Editing a minibinder against bacterial L-threonylcarbamoyladenylate synthase

The starting design was a helical minibinder of 67 residues that sat mainly against loops of the target, bacterial L-threonylcarbamoyladenylate synthase. All structures and changes in binding described here were computed, not measured.

Target sequence: MSSTPVITIDPGNPDPSLIQEAAGLLRQGRILAYPTETFYGLGADAGNEAAIEKLFGIKGRSFSNPIPILMGAEDELDSLVEEVPETARRLMGAFWPGPLTLVFRAAPSLSPRLTAHTGLIGIRISSHPIARSLAQALGAPLTTTSANLSGGKECVTAQEVARTIGSLLDGIVDGGRTPGLAGSTVVNVAEDPPQLLRVGMIPEGEITKVLRGRALK

Starting design: MLDVDLEEWEQNEDYVFPAFMIRNGTKKQLLDLIEYTEEEVEKSGFEGANKNTEEVIRALEKAAEKR

The two are predicted to dock like this:
């Protein structure tokens, strides 16, 4: 039958025309799965309210749960957050691009659906060449929740995505197998001292080492 | 006592933030999140709250009671 399109992109050298094709779909409000340095992520244009709402429906995700976003480049940060604390700058310098999600006080322009009306937004610059290229090509923040039904097992291949939720998506970017060891490490830098929300691929000791003398909550 | 395993929730991207709020939120923050969630479910027109939403609201309510 009509199956969800798969766009195969070489993660070692992503074809710019294929990246632009996928980004074009995102700009149209379409929902794509794509690889990251952790698991496959579920992508929507974070500036598109209808796409965000569709993403919640696909996952069966609680509106109580904010949706983190990817930036394509660090210079986008000032438009997305109210301020960038010194502790955040240390963590960014050490771990971005990479599997670190930092939670900031969100700029007022961000959709309440991304923040769950808490005023907090999770942000990462992915080190995965495809995820980073998509965020850059989109020219807007890209959502990065896991590509699975809420509470389900995260996917590390496009085939797993296709088998589980593929029929609900507008496309799947197949960039091969992701590491899948753990999710991103999540640190709330909107508070001082920062708060560790989840230990993921970056161990707590590496976070505290970078913060040198600042306690985590 | 809460009905949920917060350590399990913290490791699941679909539950980590509710788990954080249960551990760290003030009563007002918890109630505000519940109210927002209920409003969005009603506004979105999703048929019936999904289990994830019901489960999260229930856990947030129990945490708020203990504040």
């Amino acid at each position: 039958m009509s199956s969800t399109p798969v766009i195969t992109i070489d993660p070692g050298n992503p074809d710019p025309s294929l990246i632009q094709e996928a980004a074009g779909l995102l700009r149209q409000g379409r929902i794509l799965a794509y690889p990251t340095e952790t698991f496959y992520g579920l992508g929507a244009d974070a500036g598109n309210e209808a796409a965000i709402e569709k993403l919640f429906g696909i996952k069966g995700r609680s509106f109580s749960n904010p949706i983190p976003i990817l930036m394509g480049a660090e210079d986008e940060l000032d438009s997305l957050v109210e301020e960038v604390p010194e502790t955040a700058r240390r963590l960014m310098g050490a771990f971005w691009p990479g599997p670190l999600t930092l939670v900031f006080r969100a700029a007022p322009s961000l959709s309440p659906r991304l923040t769950a009306h808490t005023g907090l937004i999770g942000i990462r610059i992915s080190s995965h060449p495809i995820a980073r290229s998509l965020a850059q090509a989109l020219g807007a923040p890209l959502t990065t929740t896991s590509a699975n039904l809420s509470g389900g097992k995260e996917c590390v291949t496009a085939q797993e995505v296709a088998r589980t939720i593929g029929s609900l998506l507008d496309g799947i970017v197949d960039g091969g197998r992701t590491p899948g060891l753990a999710g991103s490490t999540v640190v709330n830098v909107a508070e001082d001292p920062p708060q560790l929300l989840r230990v993921g691929m970056i161990p707590e000791g590496e976070i505290t080492k970078v913060l040198r003398g600042r306690a985590l909550k | 006592m809460l009905d949920v395993d917060l350590e399990e929730w913290e490791q699941n991207e679909d539950y980590v933030f509710p788990a954080f709020m249960i551990r760290n939120g003030t009563k007002k923050q918890l109630l505000d999140l519940i109210e927002y969630t209920e409003e969005e479910v009603e506004k979105s027109g999703f048929e019936g709250a999904n289990k994830n939403t019901e489960e999260v609201i229930r856990a947030l309510e129990k945490a708020a009671e203990k504040r």

In an acidic binder loop, Glu13 formed a salt bridge with target Arg61, and Asp14 paired with target Lys59 and Arg61. On the binder's second helix, Phe17 rested against target Pro66, Thr118 and Leu120, and Phe20 against target Gln195 and Leu197. The third helix gathered Thr37, Glu40 and Val41 around target Phe63. This design was the first template, meaning the best design so far, on which each round's edits were made.

In round 1, Glu10Met/Leu33Val/Phe46Met scored far below the template. Met10 gained contact with target Leu197, but the shorter Val33 lost target Ala116, and Met46, in the loop after the third helix, traded target Glu53 for Phe63. Lost packing may have outweighed the gains, though no single edit could be blamed.

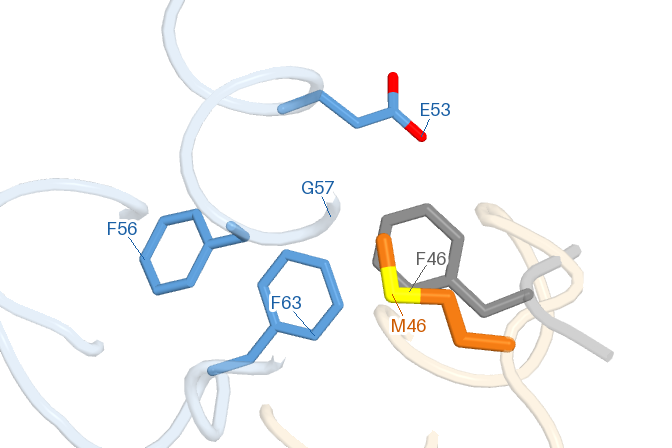
Phe46Met beside target Glu53, Gly57 and Phe63, with the old side chain gray, the new one orange and target residues blue. The close-ups each come from a single predicted structure, whose polar contacts are dashed; the text goes by what most predictions agree on, which may be fewer bonds.

Round 2 tried Asn12Asp/Glu40Met, and predicted binding improved. Loop residue 12 only grazed the target in either form. Met40 gave up a salt bridge to target Arg113 and instead lay against both that residue and Phe63. A flexible nonpolar chain plausibly suited the aromatic ring and the arginine's hydrocarbon stem. Both edits entered the template.

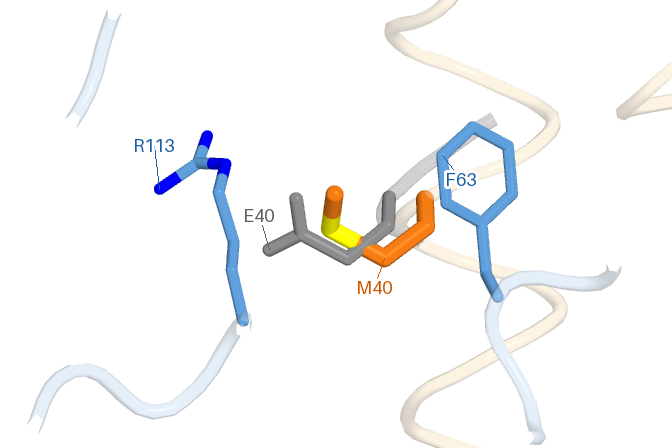
Glu40Met beside target Phe63 and Arg113.

Met40Glu/Asn52Ala, in round 3, was expected to hurt. The salt bridge to target Arg113 returned, but binder Lys43 now sat near that same positive charge. On the fourth helix, Ala52 touched target Ser62 but lacked the asparagine's hydrogen bond to the backbone of target Gly60. Either edit could have been responsible.

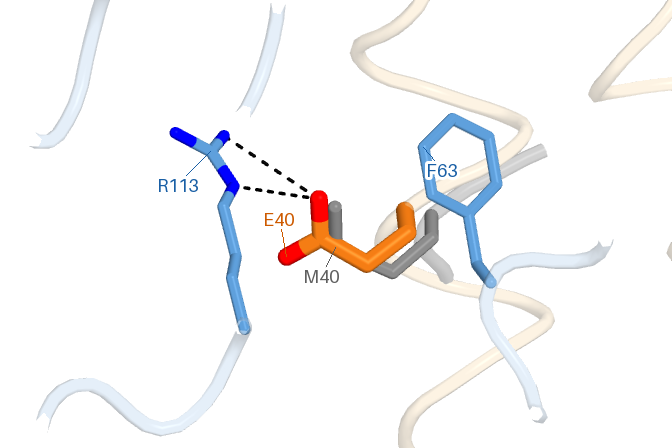
Met40Glu beside target Phe63 and Arg113.

Round 4 introduced Pro18Val/Phe20Glu/Met40Glu, which was expected to give a weaker binder. Hydrogen bonds formed from the Val18 backbone to target Asn65 and from Glu20 to target Gln195, while binder Glu13 lost one to target Ser146. The return to Glu40, shared with the previous round, suggested that methionine was the better fit there.

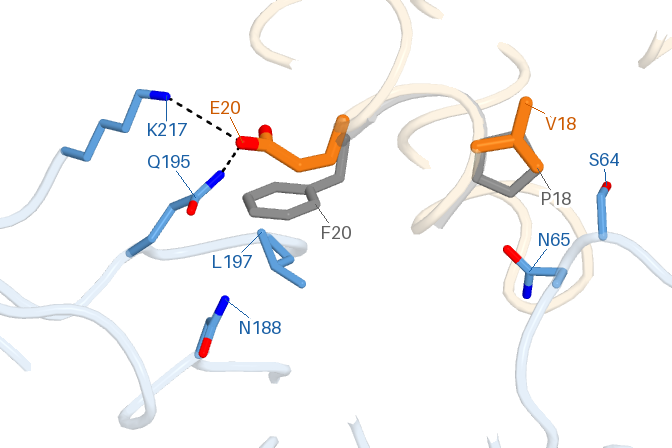
Phe20Glu and Pro18Val near target Ser64, Asn65, Gln195 and Leu197.

With Gln11Thr/Phe17Thr/Phe20Ile in round 5, predicted binding was greatly reduced. Thr17 hydrogen-bonded to target Asn65 but no longer reached Leu120, which binder Ile20 now touched. Thr11 made little contact, and binder Asp14 lost its salt bridge to target Lys59. A small polar side chain was probably a poor substitute for the ring at position 17.

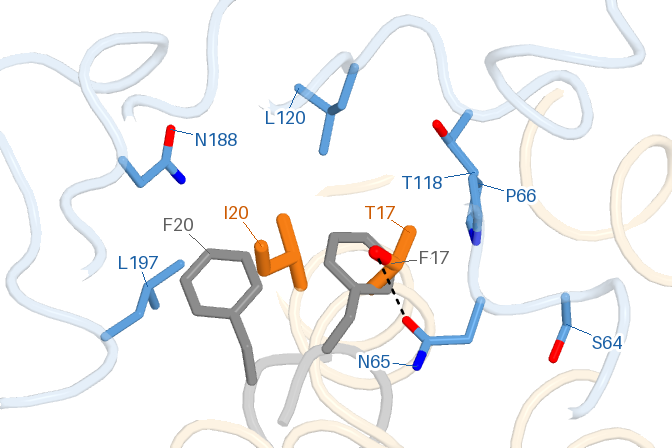
Phe17Thr and Phe20Ile near target Asn65, Pro66, Thr118, Leu120 and Leu197.

Round 6, Asp14Ser/Phe17Tyr, was predicted to be very damaging. Ser14 hydrogen-bonded to target Ser150 but forfeited the salt bridges to Lys59 and Arg61. Tyr17 kept the phenylalanine's packing partners. Lost charge pairing was the more visible explanation, although the added hydroxyl may also have carried a cost.

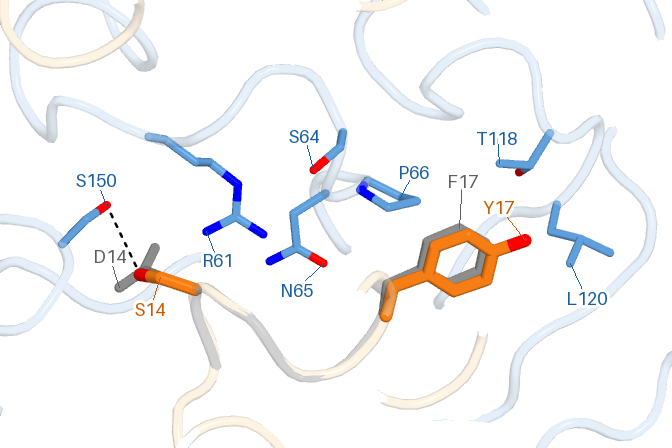
Asp14Ser and Phe17Tyr near target Arg61, Pro66, Thr118, Leu120 and Ser150.

In round 7, Tyr36Phe/Met40Gln/Ala49Arg scored below the template. On the third helix, Phe36 added contact with target Pro112 and Arg113, and Gln40 hydrogen-bonded to that arginine. However, Arg49 found no stable partner, whereas alanine had nestled against target Gly60 and Phe63. That spot may suit a small side chain.

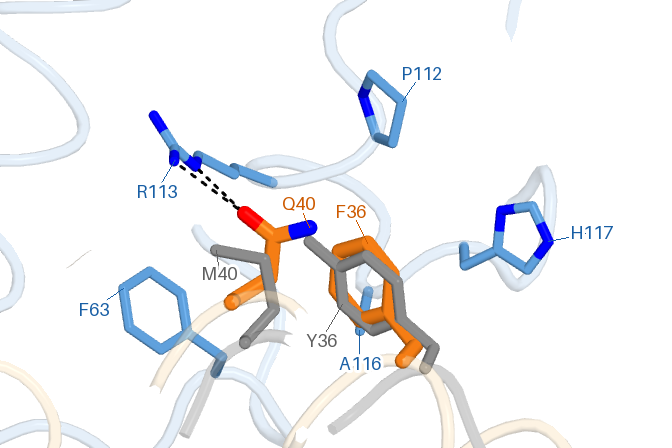
Tyr36Phe and Met40Gln near target Phe63, Pro112, Arg113 and His117.

Round 8 brought Glu13Asp/Phe20Glu/Thr37Ser, predicted to be advantageous. Asp13 kept the salt bridge to target Arg61 and added one to Arg198, so the shorter acid seemed well placed between the two. Glu20 hydrogen-bonded to target Gln195 while still touching Leu197, and Ser37 exchanged packing for a hydrogen bond to target Ser64. All three edits joined the template. Their shares were unresolved, and Phe20Glu had also appeared in a losing combination.

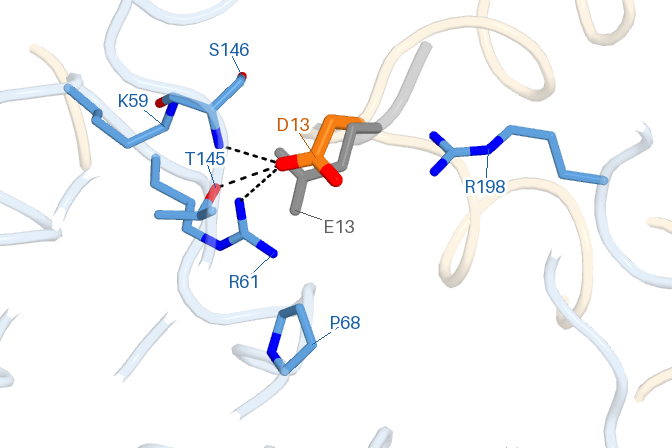
Glu13Asp among target Arg61, Thr145, Ser146 and Arg198.

Phe17Ile/Asn24Gln/Met40Glu, in round 9, was expected to make a much weaker binder. The design could not be placed reliably on the target, so there were no new contacts to interpret. It had lost both the Phe17 ring and the methionine that lay against target Phe63 and Arg113.

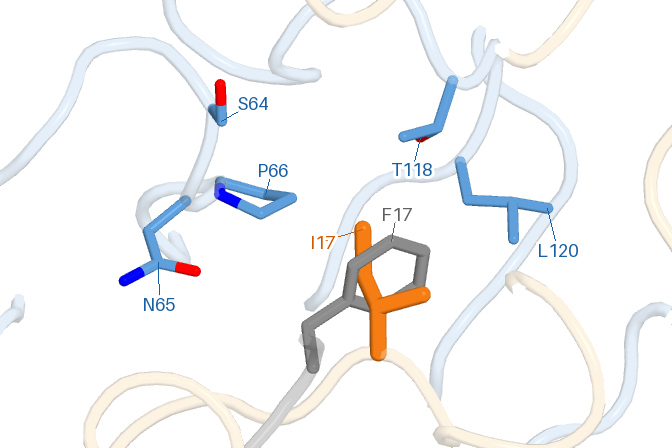
Phe17Ile shown with target Pro66, Thr118 and Leu120.

Round 10 combined Met1Arg/Phe17Ile/Met40Glu and scored far below the template. Residue 1 had no lasting target contact before or after. Ile17 touched target Pro66 and Val103 but left Thr118 and Leu120. Glu40 paired with target Arg113 again, while binder Asp13 lost its bridge to target Arg61. A branched chain apparently could not cover the same surface as a flat ring, though Glu40 may have contributed.

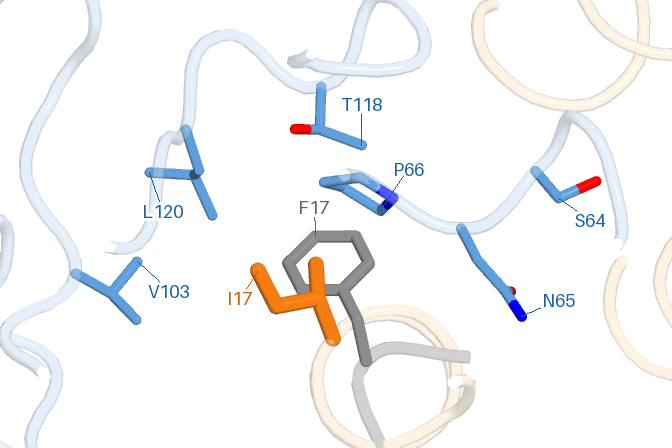
Phe17Ile near target Pro66, Val103, Thr118 and Leu120.

In round 11, Glu10Ile/Phe17Tyr/Tyr36Ile sharply reduced predicted binding. Ile10 gained contact with target Arg198, and Tyr17 again retained the ring's partners. Ile36 held only target His117, losing Ala116 and both the packing and the backbone hydrogen bond at Pro112. That loss offered one explanation, but tyrosine at 17 had now featured in two large drops.

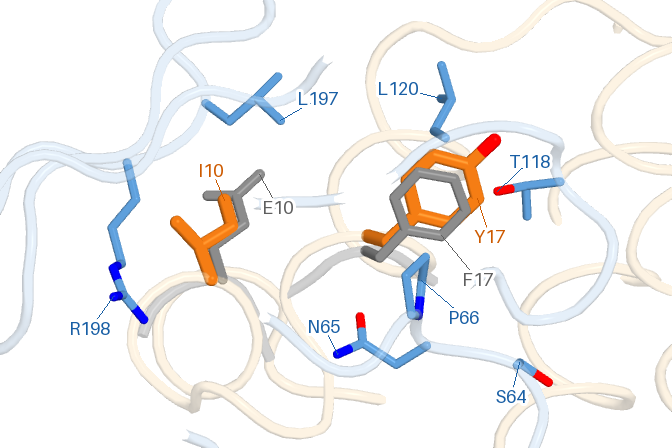
Phe17Tyr and Glu10Ile near target Asn65, Pro66, Thr118, Leu120 and Arg198.

The edits of round 12, Glu20Gln/Asn24Ala/Ala49Met, were expected to hurt badly. Gln20 lost the hydrogen bond to target Gln195, residue 24 stayed peripheral, and Met49 lacked alanine's close fit against target Gly60 and Phe63. Binder Phe17 also slipped off target Leu120, and binder Tyr36 lost its hydrogen bond to target Pro112. Extra bulk at 49 may have shifted the binder.

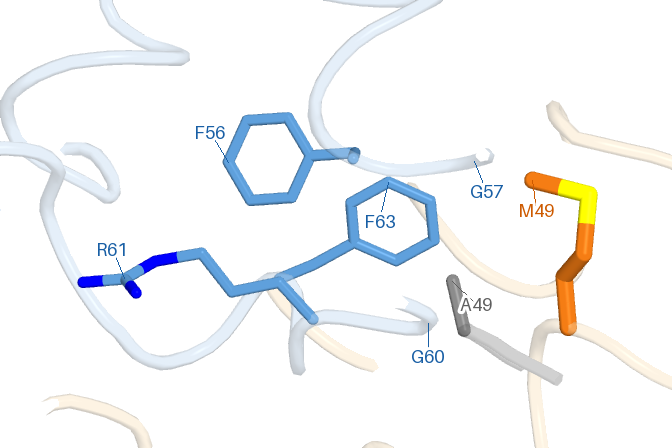
Ala49Met near target Phe56, Gly57, Gly60 and Phe63.

Round 13 tried Tyr15Ile/Phe17Val/Val56Glu, predicted to be severely damaging. Residue 15 remained marginal, and Glu56 hydrogen-bonded to target Ser62 where valine had touched Ser64. Val17 fell short of target Leu120, and binder Asp13 lost its hydrogen bonds to target Thr145 and Ser146. This again fitted a need for phenylalanine at 17.

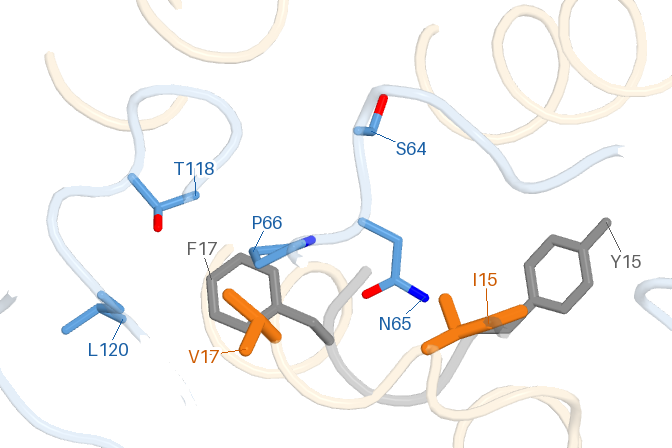
Phe17Val and Tyr15Ile near target Asn65, Pro66, Thr118 and Leu120.

After Asn24Gln/Phe46Leu in round 14, predicted binding was essentially unchanged. Gln24 stayed at the edge of the interface, while Leu46 kept target Gly57 and swapped Glu53 for Phe56. One hydrophobic side chain seemed able to stand in for another here. The template was kept without these edits.

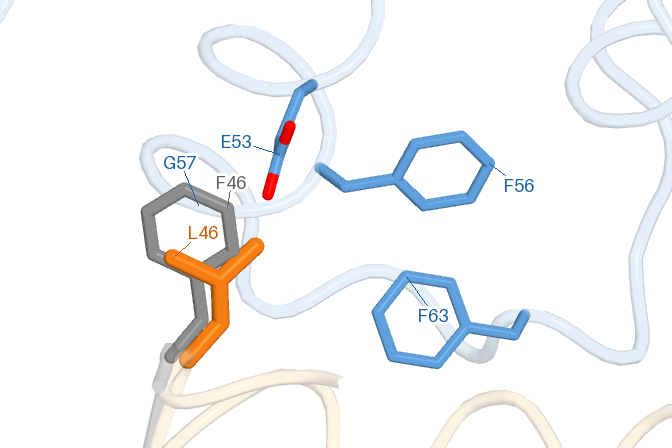
Phe46Leu beside target Glu53, Phe56 and Gly57.

In round 15, Asp14Leu/Glu20His/Tyr36Trp scored below the template. Leu14 lay against target Arg61 and Ser150 but could form no salt bridges. His20 hydrogen-bonded to target Asn188 in place of Gln195, and Trp36 kept the tyrosine's packing partners while bonding to the backbone of target Phe63. The missing charge at 14 was a plausible cause.

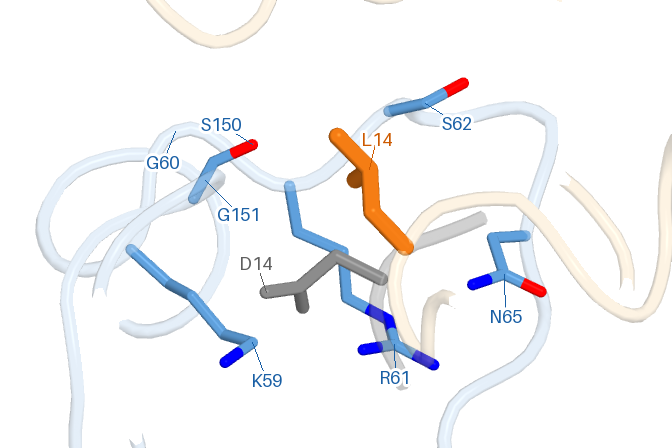
Asp14Leu among target Lys59, Arg61, Asn65 and Ser150.

Asn24Glu/Thr53Ser, in round 16, reduced predicted binding. Residue 24 still only brushed target Gln195. On the fourth helix, Ser53 preserved the hydrogen bond to the backbone of target Phe63 but no longer packed against that residue. Threonine's methyl group may therefore have mattered, although the new charge at 24 could not be excluded.

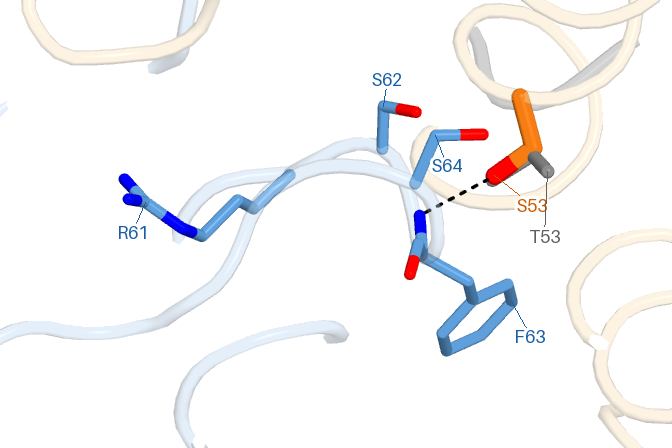
Thr53Ser beside target Ser62, Phe63 and Ser64.

Round 17 paired Pro18Val/Phe46Leu, which was predicted to be tolerated, scoring about level with the template. Val18 kept contact with target Ser64 and Asn65 and added a backbone hydrogen bond to the latter. Leu46 met target Phe56, Gly57 and Phe63. The added contacts brought no evident gain, and neither edit was retained.

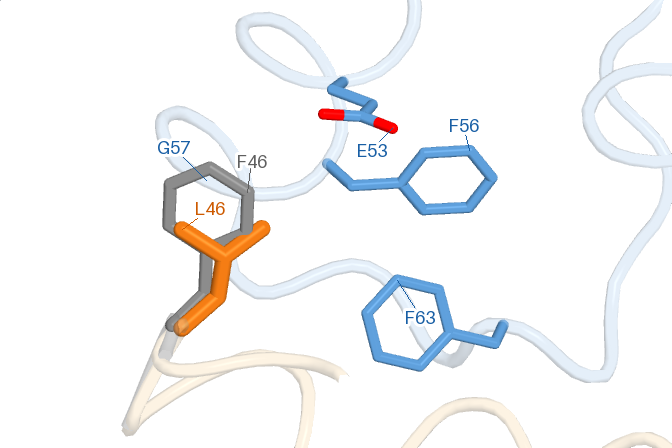
Phe46Leu beside target Phe56, Gly57 and Phe63.

The best design overall came from round 8 and carried Asn12Asp/Glu13Asp/Phe20Glu/Thr37Ser/Glu40Met. It was expected to be a much stronger binder than the starting design, and its interface was predicted with confidence.

Final design: MLDVDLEEWEQDDDYVFPAEMIRNGTKKQLLDLIEYSEEMVEKSGFEGANKNTEEVIRALEKAAEKR

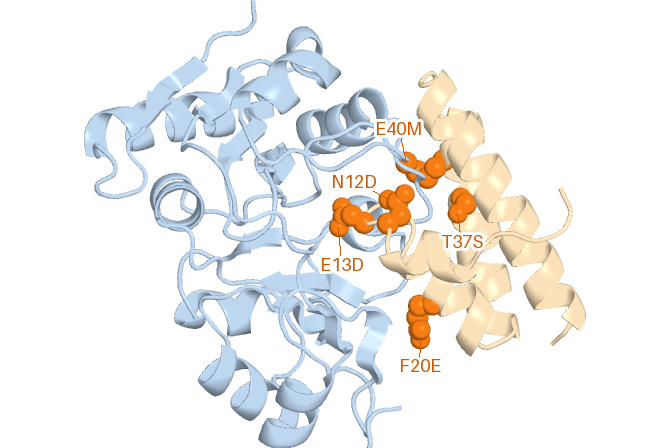
The final complex, with the target pale blue, the binder pale orange and side chains that differ from the start as orange spheres.

Because edits always came in groups, the preferences at single positions remained inferences. The predictions most consistently favored phenylalanine at binder position 17, against target Pro66, Thr118 and Leu120. Every design with threonine, tyrosine, isoleucine or valine there scored far lower. They also favored aspartates at 13 and 14, facing target Lys59, Arg61 and Arg198.

Around target Phe63, the predictions favored a binder with methionine at 40, a small alanine at 49 and threonine at 53. The best design supported these with an aromatic Tyr36 and hydrogen bonds from Glu20, Ser37 and Asn52. Valine at 18, glutamine at 24 and leucine at 46 appeared acceptable. Besides replacing Phe17, the changes the predictions argued against were removing the charge at 14, placing glutamate or glutamine at 40, and adding bulk at 49.